The target, prefoldin subunit 2: MSQQITQRKQQELQLQYTNYKNGLQQIAQKIGDVEQEAEEHKLVLETLEPLSGDRKCFRMINGVLVERTVKDVVPALKTNSEGLKKVLEDLVKQYNSKQQEMEKWKKKNNIQVVQQ

The starting design, a 74-residue minibinder: MSATERLLELLRAKPESAYAAILRRLQEAARRSGGDVEWIVVLPDGDEPPAAWFRGSRRFRRLIRRVLEELRRQ

The two are predicted to dock like this:
């Protein structure tokens, strides 16, 4: 095989490896973002849960201000927090699946050839 | 000092008649900053203290601090 064909093959494999690494990095970033939001929900719940359920509170979301009580808001925040935990579990599964896909790709392409 | 701490101090210092105006100013700030903004405010009730929580961009947090300082001076 000519040197140009071998160099082109190595460049294609390098690009594919970079795409896997970038995909993994993007999933890892999203995991961190979701963990941060889950922690914020935990902190606000710790503040609200000891309060009387009849306490007036106001929630602003999507530019809309709504009057609520603590007893209305706490279940909504718990539902959001549970949803964030499920999103986190799914992202971890996506990360592991992508990692396994990358490992299969490494084996299919004979890692010693890719490493030059 | 955080936007949360500034708001709680303001709510403790102002009469109940001022709360609606404060909440409207916070709503205006959220709309002006754009982006994904959310907040929750528990108003004082007798001796029970207020509580607050904000989520938003750095721009939103900066704008809220400015609004709360303006309101404190009134």
């Amino acid at each position: 095989m000519s040197q140009q064909i071998t160099q082109r093959k190595q460049q294609e494999l390098q690009l594919q490896y970079t795409n896997y690494k970038n995909g993994l990095q993007q999933i890892a970033q999203k995991i961190g973002d979701v963990e941060q939001e889950a922690e914020e929900h935990k902190l606000v719940l710790e503040t609200l849960e000891p309060l009387s359920g009849d306490r007036k509170c106001f929630r602003m979301i999507n530019g809309v201000l709504v009057e609520r009580t603590v007893k209305d808001v706490v279940p909504a925040l718990k539902t959001n927090s549970e949803g964030l935990k499920k999103v986190l579990e799914d992202l971890v599964k996506q990360y592991n699946s992508k990692q396994q896909e990358m490992e299969k790709w490494k084996k299919k392409n004979n890692i010693q050839v890719v490493q030059q | 000092m955080s936007a949360t701490e500034r708001l709680l101090e303001l709510l403790r210092a102002k009469p109940e008649s001022a709360y609606a105006a404060i909440l409207r100013r916070l709503q205006e700030a959220a709309r002006r900053s754009g982006g994904d903004v959310e907040w929750i405010v528990v108003l004082p009730d007798g001796d029970e203290p207020p509580a607050a929580w904000f989520r938003g961009s750095r721009r939103f947090r900066r704008l809220i601090r400015r609004v709360l300082e303006e309101l404190r001076r009134q």

The site combines an exposed target strand with neighbouring helices. The binder's first strand pairs with that strand, Trp39 and Val41 making backbone hydrogen bonds to target Met60 and Phe58. Its second helix covers those hydrophobic side chains, a loop meets target Arg55, and its second strand lies against the target helix bearing Glu40 and Val44. All structures and outcomes here are computed, not measured.

Is predicted binding up, down or flat after Leu23Tyr/Glu38His/Arg55His? Far down. Binder Leu23 originally rests on target Phe58, Glu38 forms a salt bridge with target Arg59, and the binder's own Arg55 grazes target Glu37 and Glu40. The variant cannot be placed reliably, but mostly neutral histidines plausibly forfeit useful charge pairing.

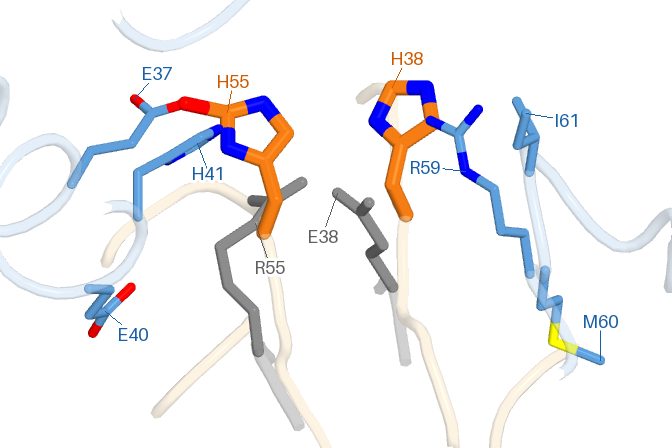
Glu38His and Arg55His near target Glu37, Glu40 and Arg59, with old side chains gray, new ones orange and target residues blue. Each close-up shows one of several predicted models, with close polar atoms joined by dashes; the text counts only contacts that most of the models share.

Would Leu43Phe/Asp45Thr/Ala51Met make the binder better? Probably not; it looks far worse. In the starting design, Leu43 touches target Phe58, Asp45 lies against target Arg55, and Ala51 just reaches target Thr47 and Leu51. No dependable complex emerges, so crowding by the larger side chains is only a guess.

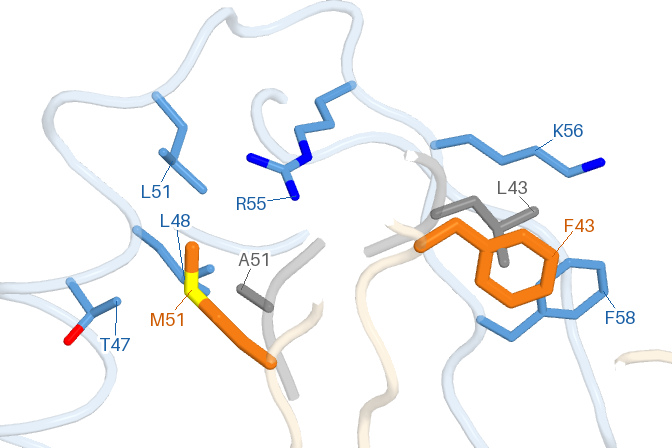
Leu43Phe and Ala51Met beside target Thr47, Leu51 and Phe58.

Is Arg31Glu/Asp45Gly/Glu48Asp bad news for binding? Yes, predicted binding suffers. Binder Arg31 starts out hydrogen-bonded to the backbone of target Gly63, while Asp45 and Glu48 attend target Arg55. The new arrangement is uncertain, but removing one acid and shortening the other may weaken the hold on that arginine.

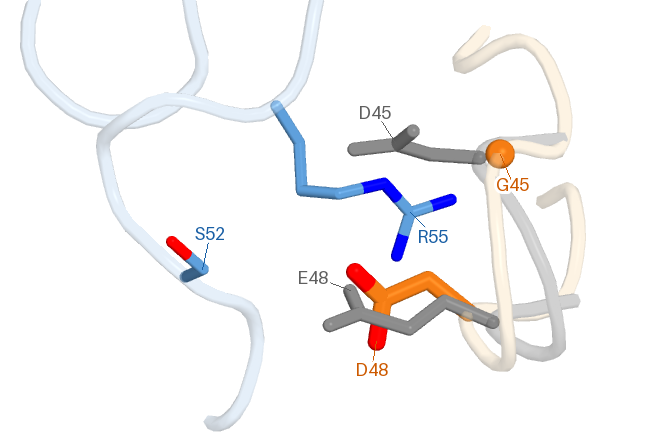
Glu48Asp and Asp45Gly, overlaid on the earlier pose, near target Ser52 and Arg55.

In the model, does Gln27Asp/Arg31His/Ile40Tyr tighten or loosen the complex? It loosens it, leaving no clear placement. Binder Gln27 and Arg31 both reach the backbone of target Gly63, which shorter replacements might miss. Tyrosine may also fit poorly where Ile40 nestles among target Cys57, Arg59 and Leu77.

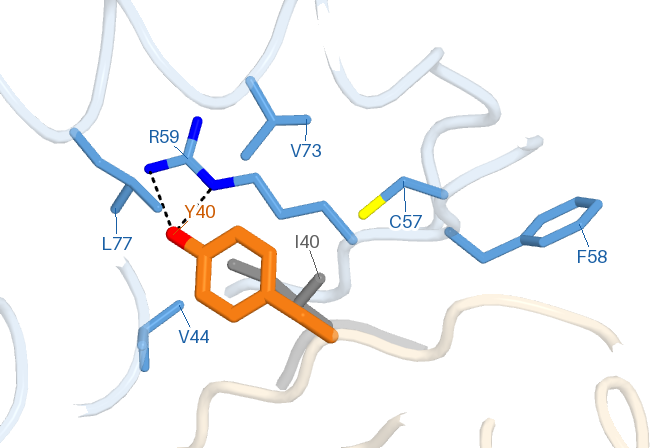
Ile40Tyr among target Cys57, Arg59 and Leu77.

Does Gln27Tyr/Trp39Tyr/Ile40Tyr/Val41Asp improve recognition of the target? No, predicted recognition worsens sharply. Much of the pairing strand changes at once, and the new contacts are unresolved. Aspartate is one suspect, since it favors strands less than valine does and would bring a charge near target Phe58.

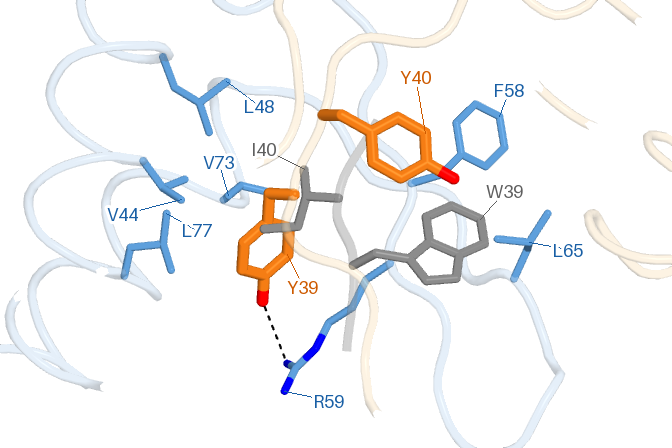
Ile40Tyr and Trp39Tyr near target Phe58, Leu65 and Leu77.

Up, down or flat: where does modelled binding go with Gln27Leu/Val41Leu/Pro44Gln? Steeply down, with no trustworthy structure to explain why. Leucine cannot reproduce Gln27's side-chain hydrogen bond to target Gly63. Losing the branched Val41 and rigid Pro44 might also relax the binder segment facing target Phe58 and Arg55.

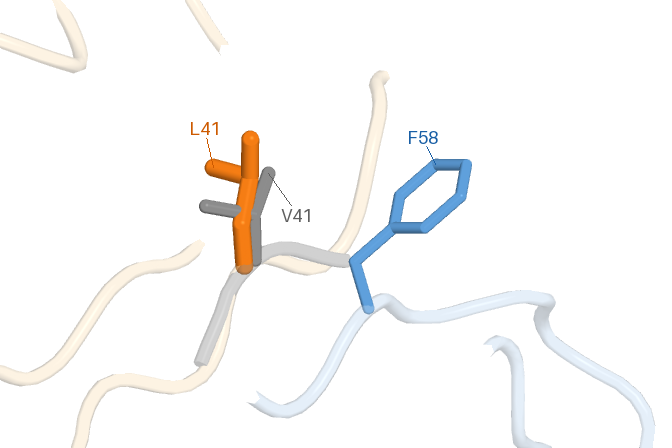
Val41Leu beside target Phe58.

Would Ala30Ile/Val41Ile/Val42Ile give a better binder? Probably not; the prediction is much worse. Binder Ala30 sits against target Met60, Val41 pairs with target Phe58, and Val42 fits among target Leu51, Arg55 and Cys57. Each substitution adds bulk, perhaps too much, though the variant's position is unsettled. The starting design remains the current lead.

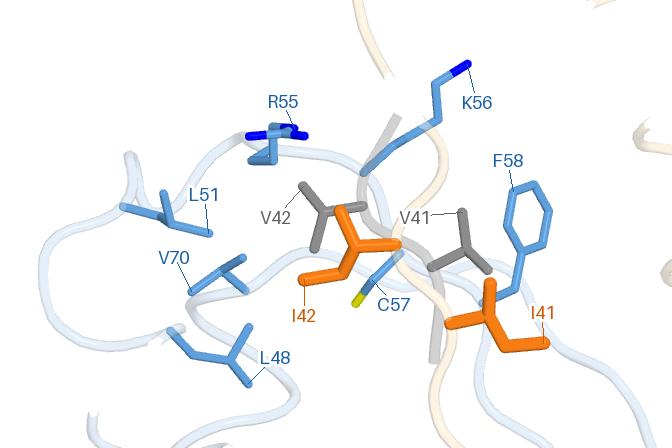
Val42Ile and Val41Ile near target Leu51, Cys57 and Phe58.

Does Leu43Pro spell trouble for binding? No, good news: predicted binding rises. Like leucine, proline contacts target Phe58 and makes a backbone hydrogen bond to target Arg55, so the contacts alone do not explain the gain. Its ring may hold the binder's loop in a suitable shape. This variant becomes the current lead.

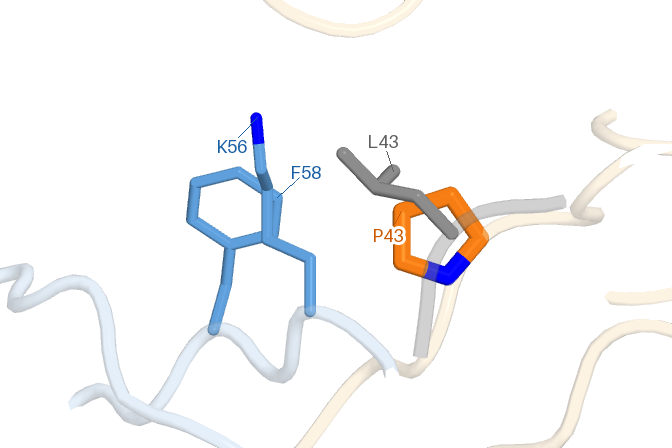
Leu43Pro beside target Lys56 and Phe58.

Does Arg31Trp/Glu48Ala/Pro49Ser/Arg55Met tighten or loosen the modelled complex? It loosens it greatly. In the current lead, binder Glu48 and Arg55 form salt bridges with target Arg55 and Glu37, respectively, which neutral replacements cannot do. Binder Arg31 at target Gly63 and Pro49 at target Arg55 change too, and without a credible pose the blame cannot be divided.

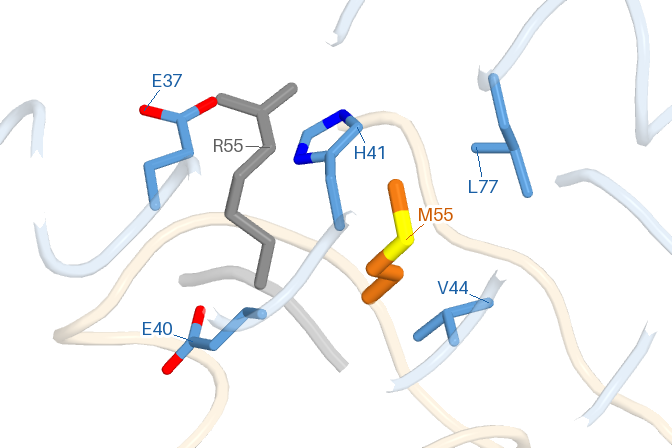
Binder Arg55Met near target Glu37, Glu40 and His41.

Does Gln27Arg/Trp39Phe/Trp53Met/Arg61Lys confer better recognition? Yes, predicted recognition improves, and all four substitutions carry forward. Binder position 27 trades its hydrogen bond to target Gly63 for packing against Met60. Phe39 keeps the strand pairing and contact with target Met60 and Leu65, though not Phe58. Met53 retains target His41 and exchanges Glu40 and Val44 for Leu77, while Lys61 bridges to target Glu37 instead of Glu40. Elsewhere, binder Arg58 gains a salt bridge to target Asp33. Smaller hydrophobic groups may settle better than the tryptophans, but this variant isolates neither.

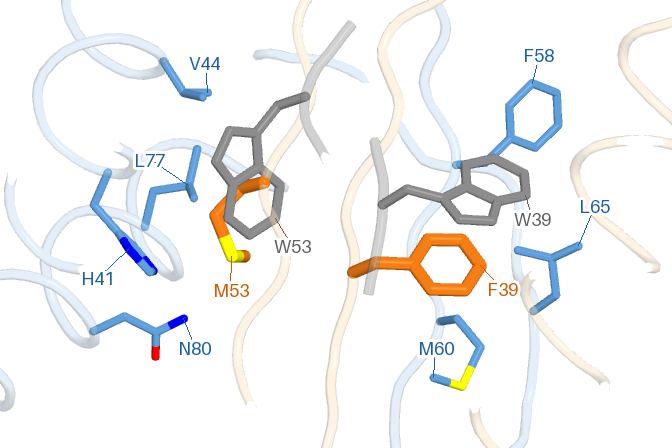
Trp39Phe and Trp53Met with target His41, Met60, Leu65 and Leu77.

After Glu9Ala/Gly34Pro/Ile40Leu/Val42Ile, is computed binding up, down or flat? Down. Binder positions 9 and 34 make no lasting target contact before or after, and Ile42 keeps valine's partners. Leu40 still meets target Arg59 and Val73 but loses Leu77, suggesting that isoleucine's shape suits this hollow better.

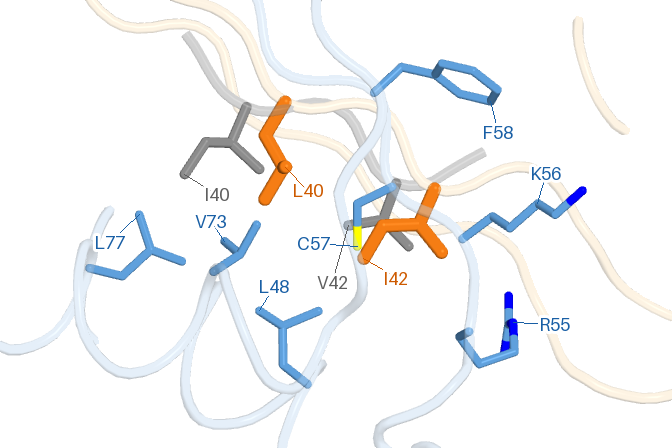
Ile40Leu and Val42Ile near target Leu48, Val73 and Leu77.

Would Thr4Pro/Arg24Glu/Val37Ser make the binder better? Probably, yes, and it becomes the current lead. Where Val37 only skims the target, Ser37 makes backbone hydrogen bonds with target Asn62, apparently extending the strand pairing. Pro4 settles more fully against target Glu40, and Glu24 brushes target Leu65, where arginine had no stable contact. The added pairing is an attractive explanation, but the credit belongs to the set.

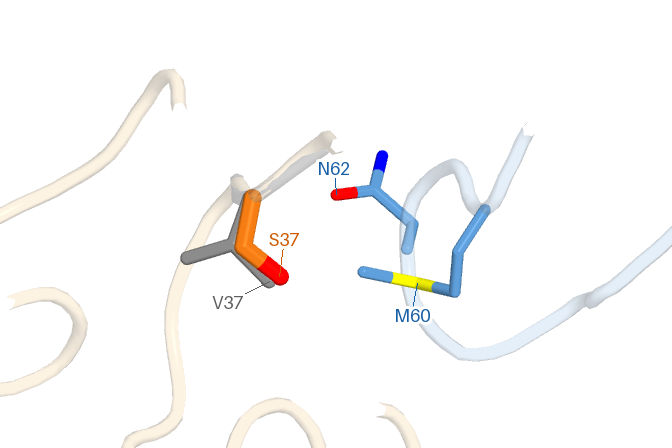
Val37Ser beside target Met60 and Asn62.

Is Glu16Asp/Asp45His/Phe54Gln/Arg55Gln bad news? Yes, predicted binding suffers badly. The first three binder positions touch the target only lightly, whereas binder Arg55 lies against target Glu37, His41 and Asn80. Losing its charge near an acidic helix may hurt, as might losing Phe54 from the binder's fold, but no reliable complex is available to tell.

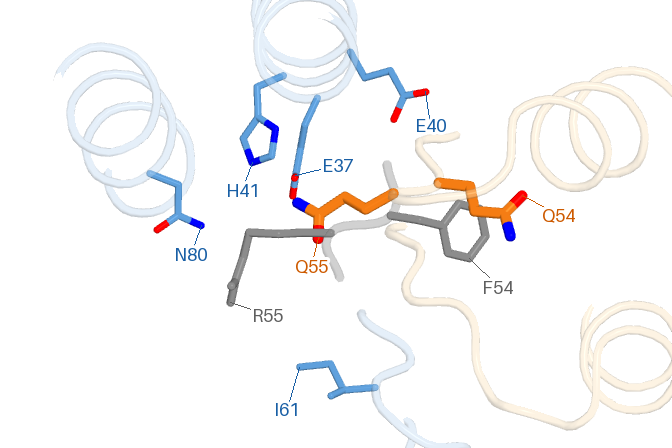
Binder Arg55Gln and Phe54Gln near target Glu37, Glu40 and His41.

In the model, does Arg27Glu tighten or loosen the complex? It loosens it. Glutamate still contacts target Met60, Gly63 and Leu65, but the hydrogen bond moves from the backbone of Gly63 to that of Leu65. Arginine can donate to a backbone carbonyl, which may suit this loop better, and Glu27 might also repel binder Glu24, a helical turn away.

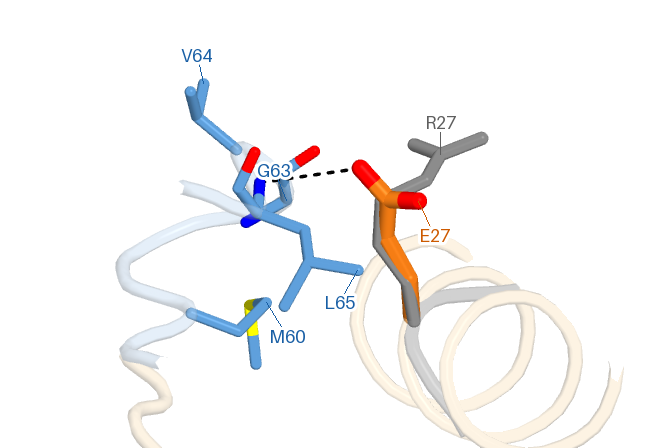
Arg27Glu beside target Met60, Gly63 and Leu65.

Does Asp45Glu/Met53Trp/Lys61Arg/Leu63Ala improve recognition? No, predicted recognition worsens. Glu45 gains a salt bridge to target Arg55, Trp53 adds target Glu40 and Val44 to methionine's partners, and Arg61 switches from target Glu37 to Glu40. However, binder Glu38, Val42 and Pro49 lose target Asn80, Leu48 and Thr47, respectively. Tryptophan may nudge the interface apart, or trimming binder Leu63, which has no steady target partner, may weaken the fold.

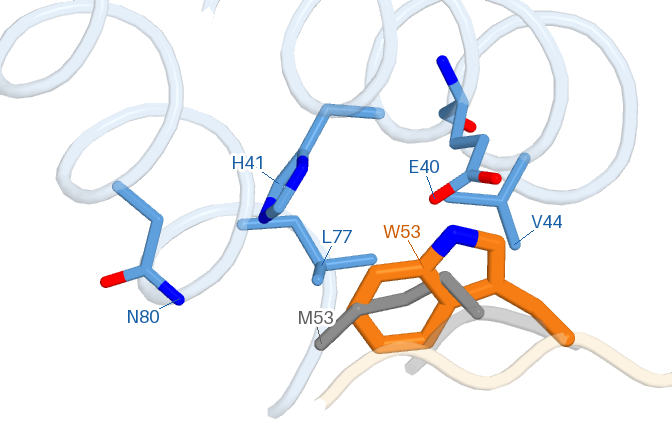
Met53Trp among target Glu40, His41, Val44 and Leu77.

Up, down or flat: what is expected of binding after Phe39Trp? Far down. Either ring contacts target Met60 and Leu65, with the backbone pairing intact. Yet despite new salt bridges elsewhere, binder Arg27, Ala51 and Met53 lose target Leu65, Val44 and Leu77, respectively. This lone substitution shows that phenylalanine is preferred in this setting, probably because the larger ring disturbs packing across the interface.

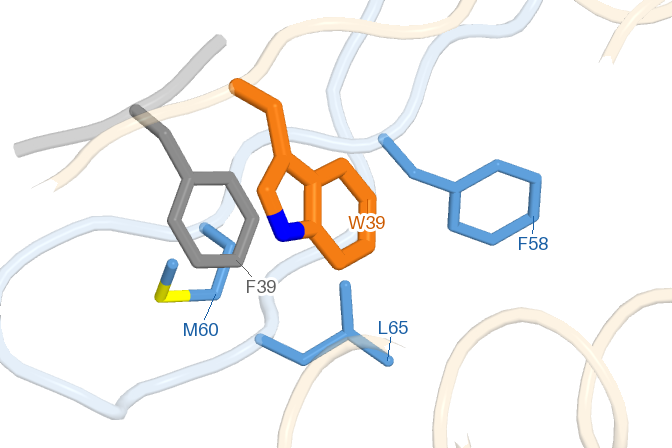
Phe39Trp beside target Phe58, Met60 and Leu65.

The best design overall carries Thr4Pro/Arg24Glu/Gln27Arg/Val37Ser/Trp39Phe/Leu43Pro/Trp53Met/Arg61Lys. It is predicted to bind far better than the start, with a confidently modelled interface.

Its sequence: MSAPERLLELLRAKPESAYAAILERLREAARRSGGDSEFIVVPPDGDEPPAAMFRGSRRFKRLIRRVLEELRRQ

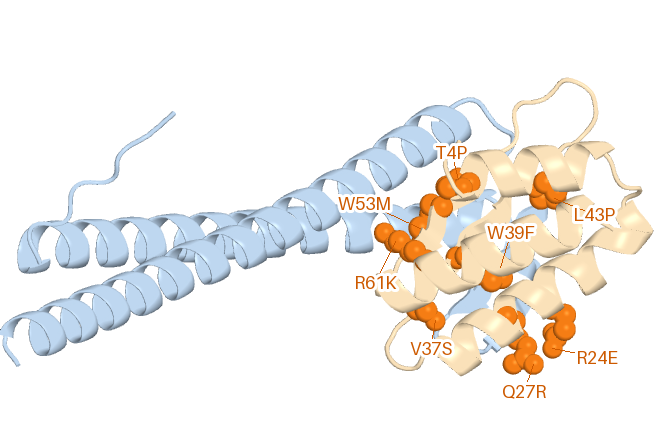
The final complex, with the target pale blue, the binder pale orange and side chains that differ from the start as orange spheres.

What, then, does this target want? The predictions favor a binder strand paired with target Phe58 and Met60, extending through binder Ser37 to target Asn62. They favor moderately sized hydrophobic residues along it, Phe39, Ile40, Val41 and Val42, followed by a rigid Pro43. Binder Leu23, Ala30 and Arg27 cover the target strand, with the arginine also bonding to target Gly63, while Met53 reaches target His41 and Leu77. Around this core, binder Glu38 and Glu48 meet target Arg59 and Arg55, and binder Arg55, Arg58 and Lys61 face the acidic target helix.

The evidence is cleanest for Pro43, Arg27 and Phe39, each tested alone, and argues against glutamate at 27 or tryptophan at 39. More tentatively, the grouped substitutions warn against adding bulk to the core, putting charge at binder position 41, or stripping away the complementary charges at the rim.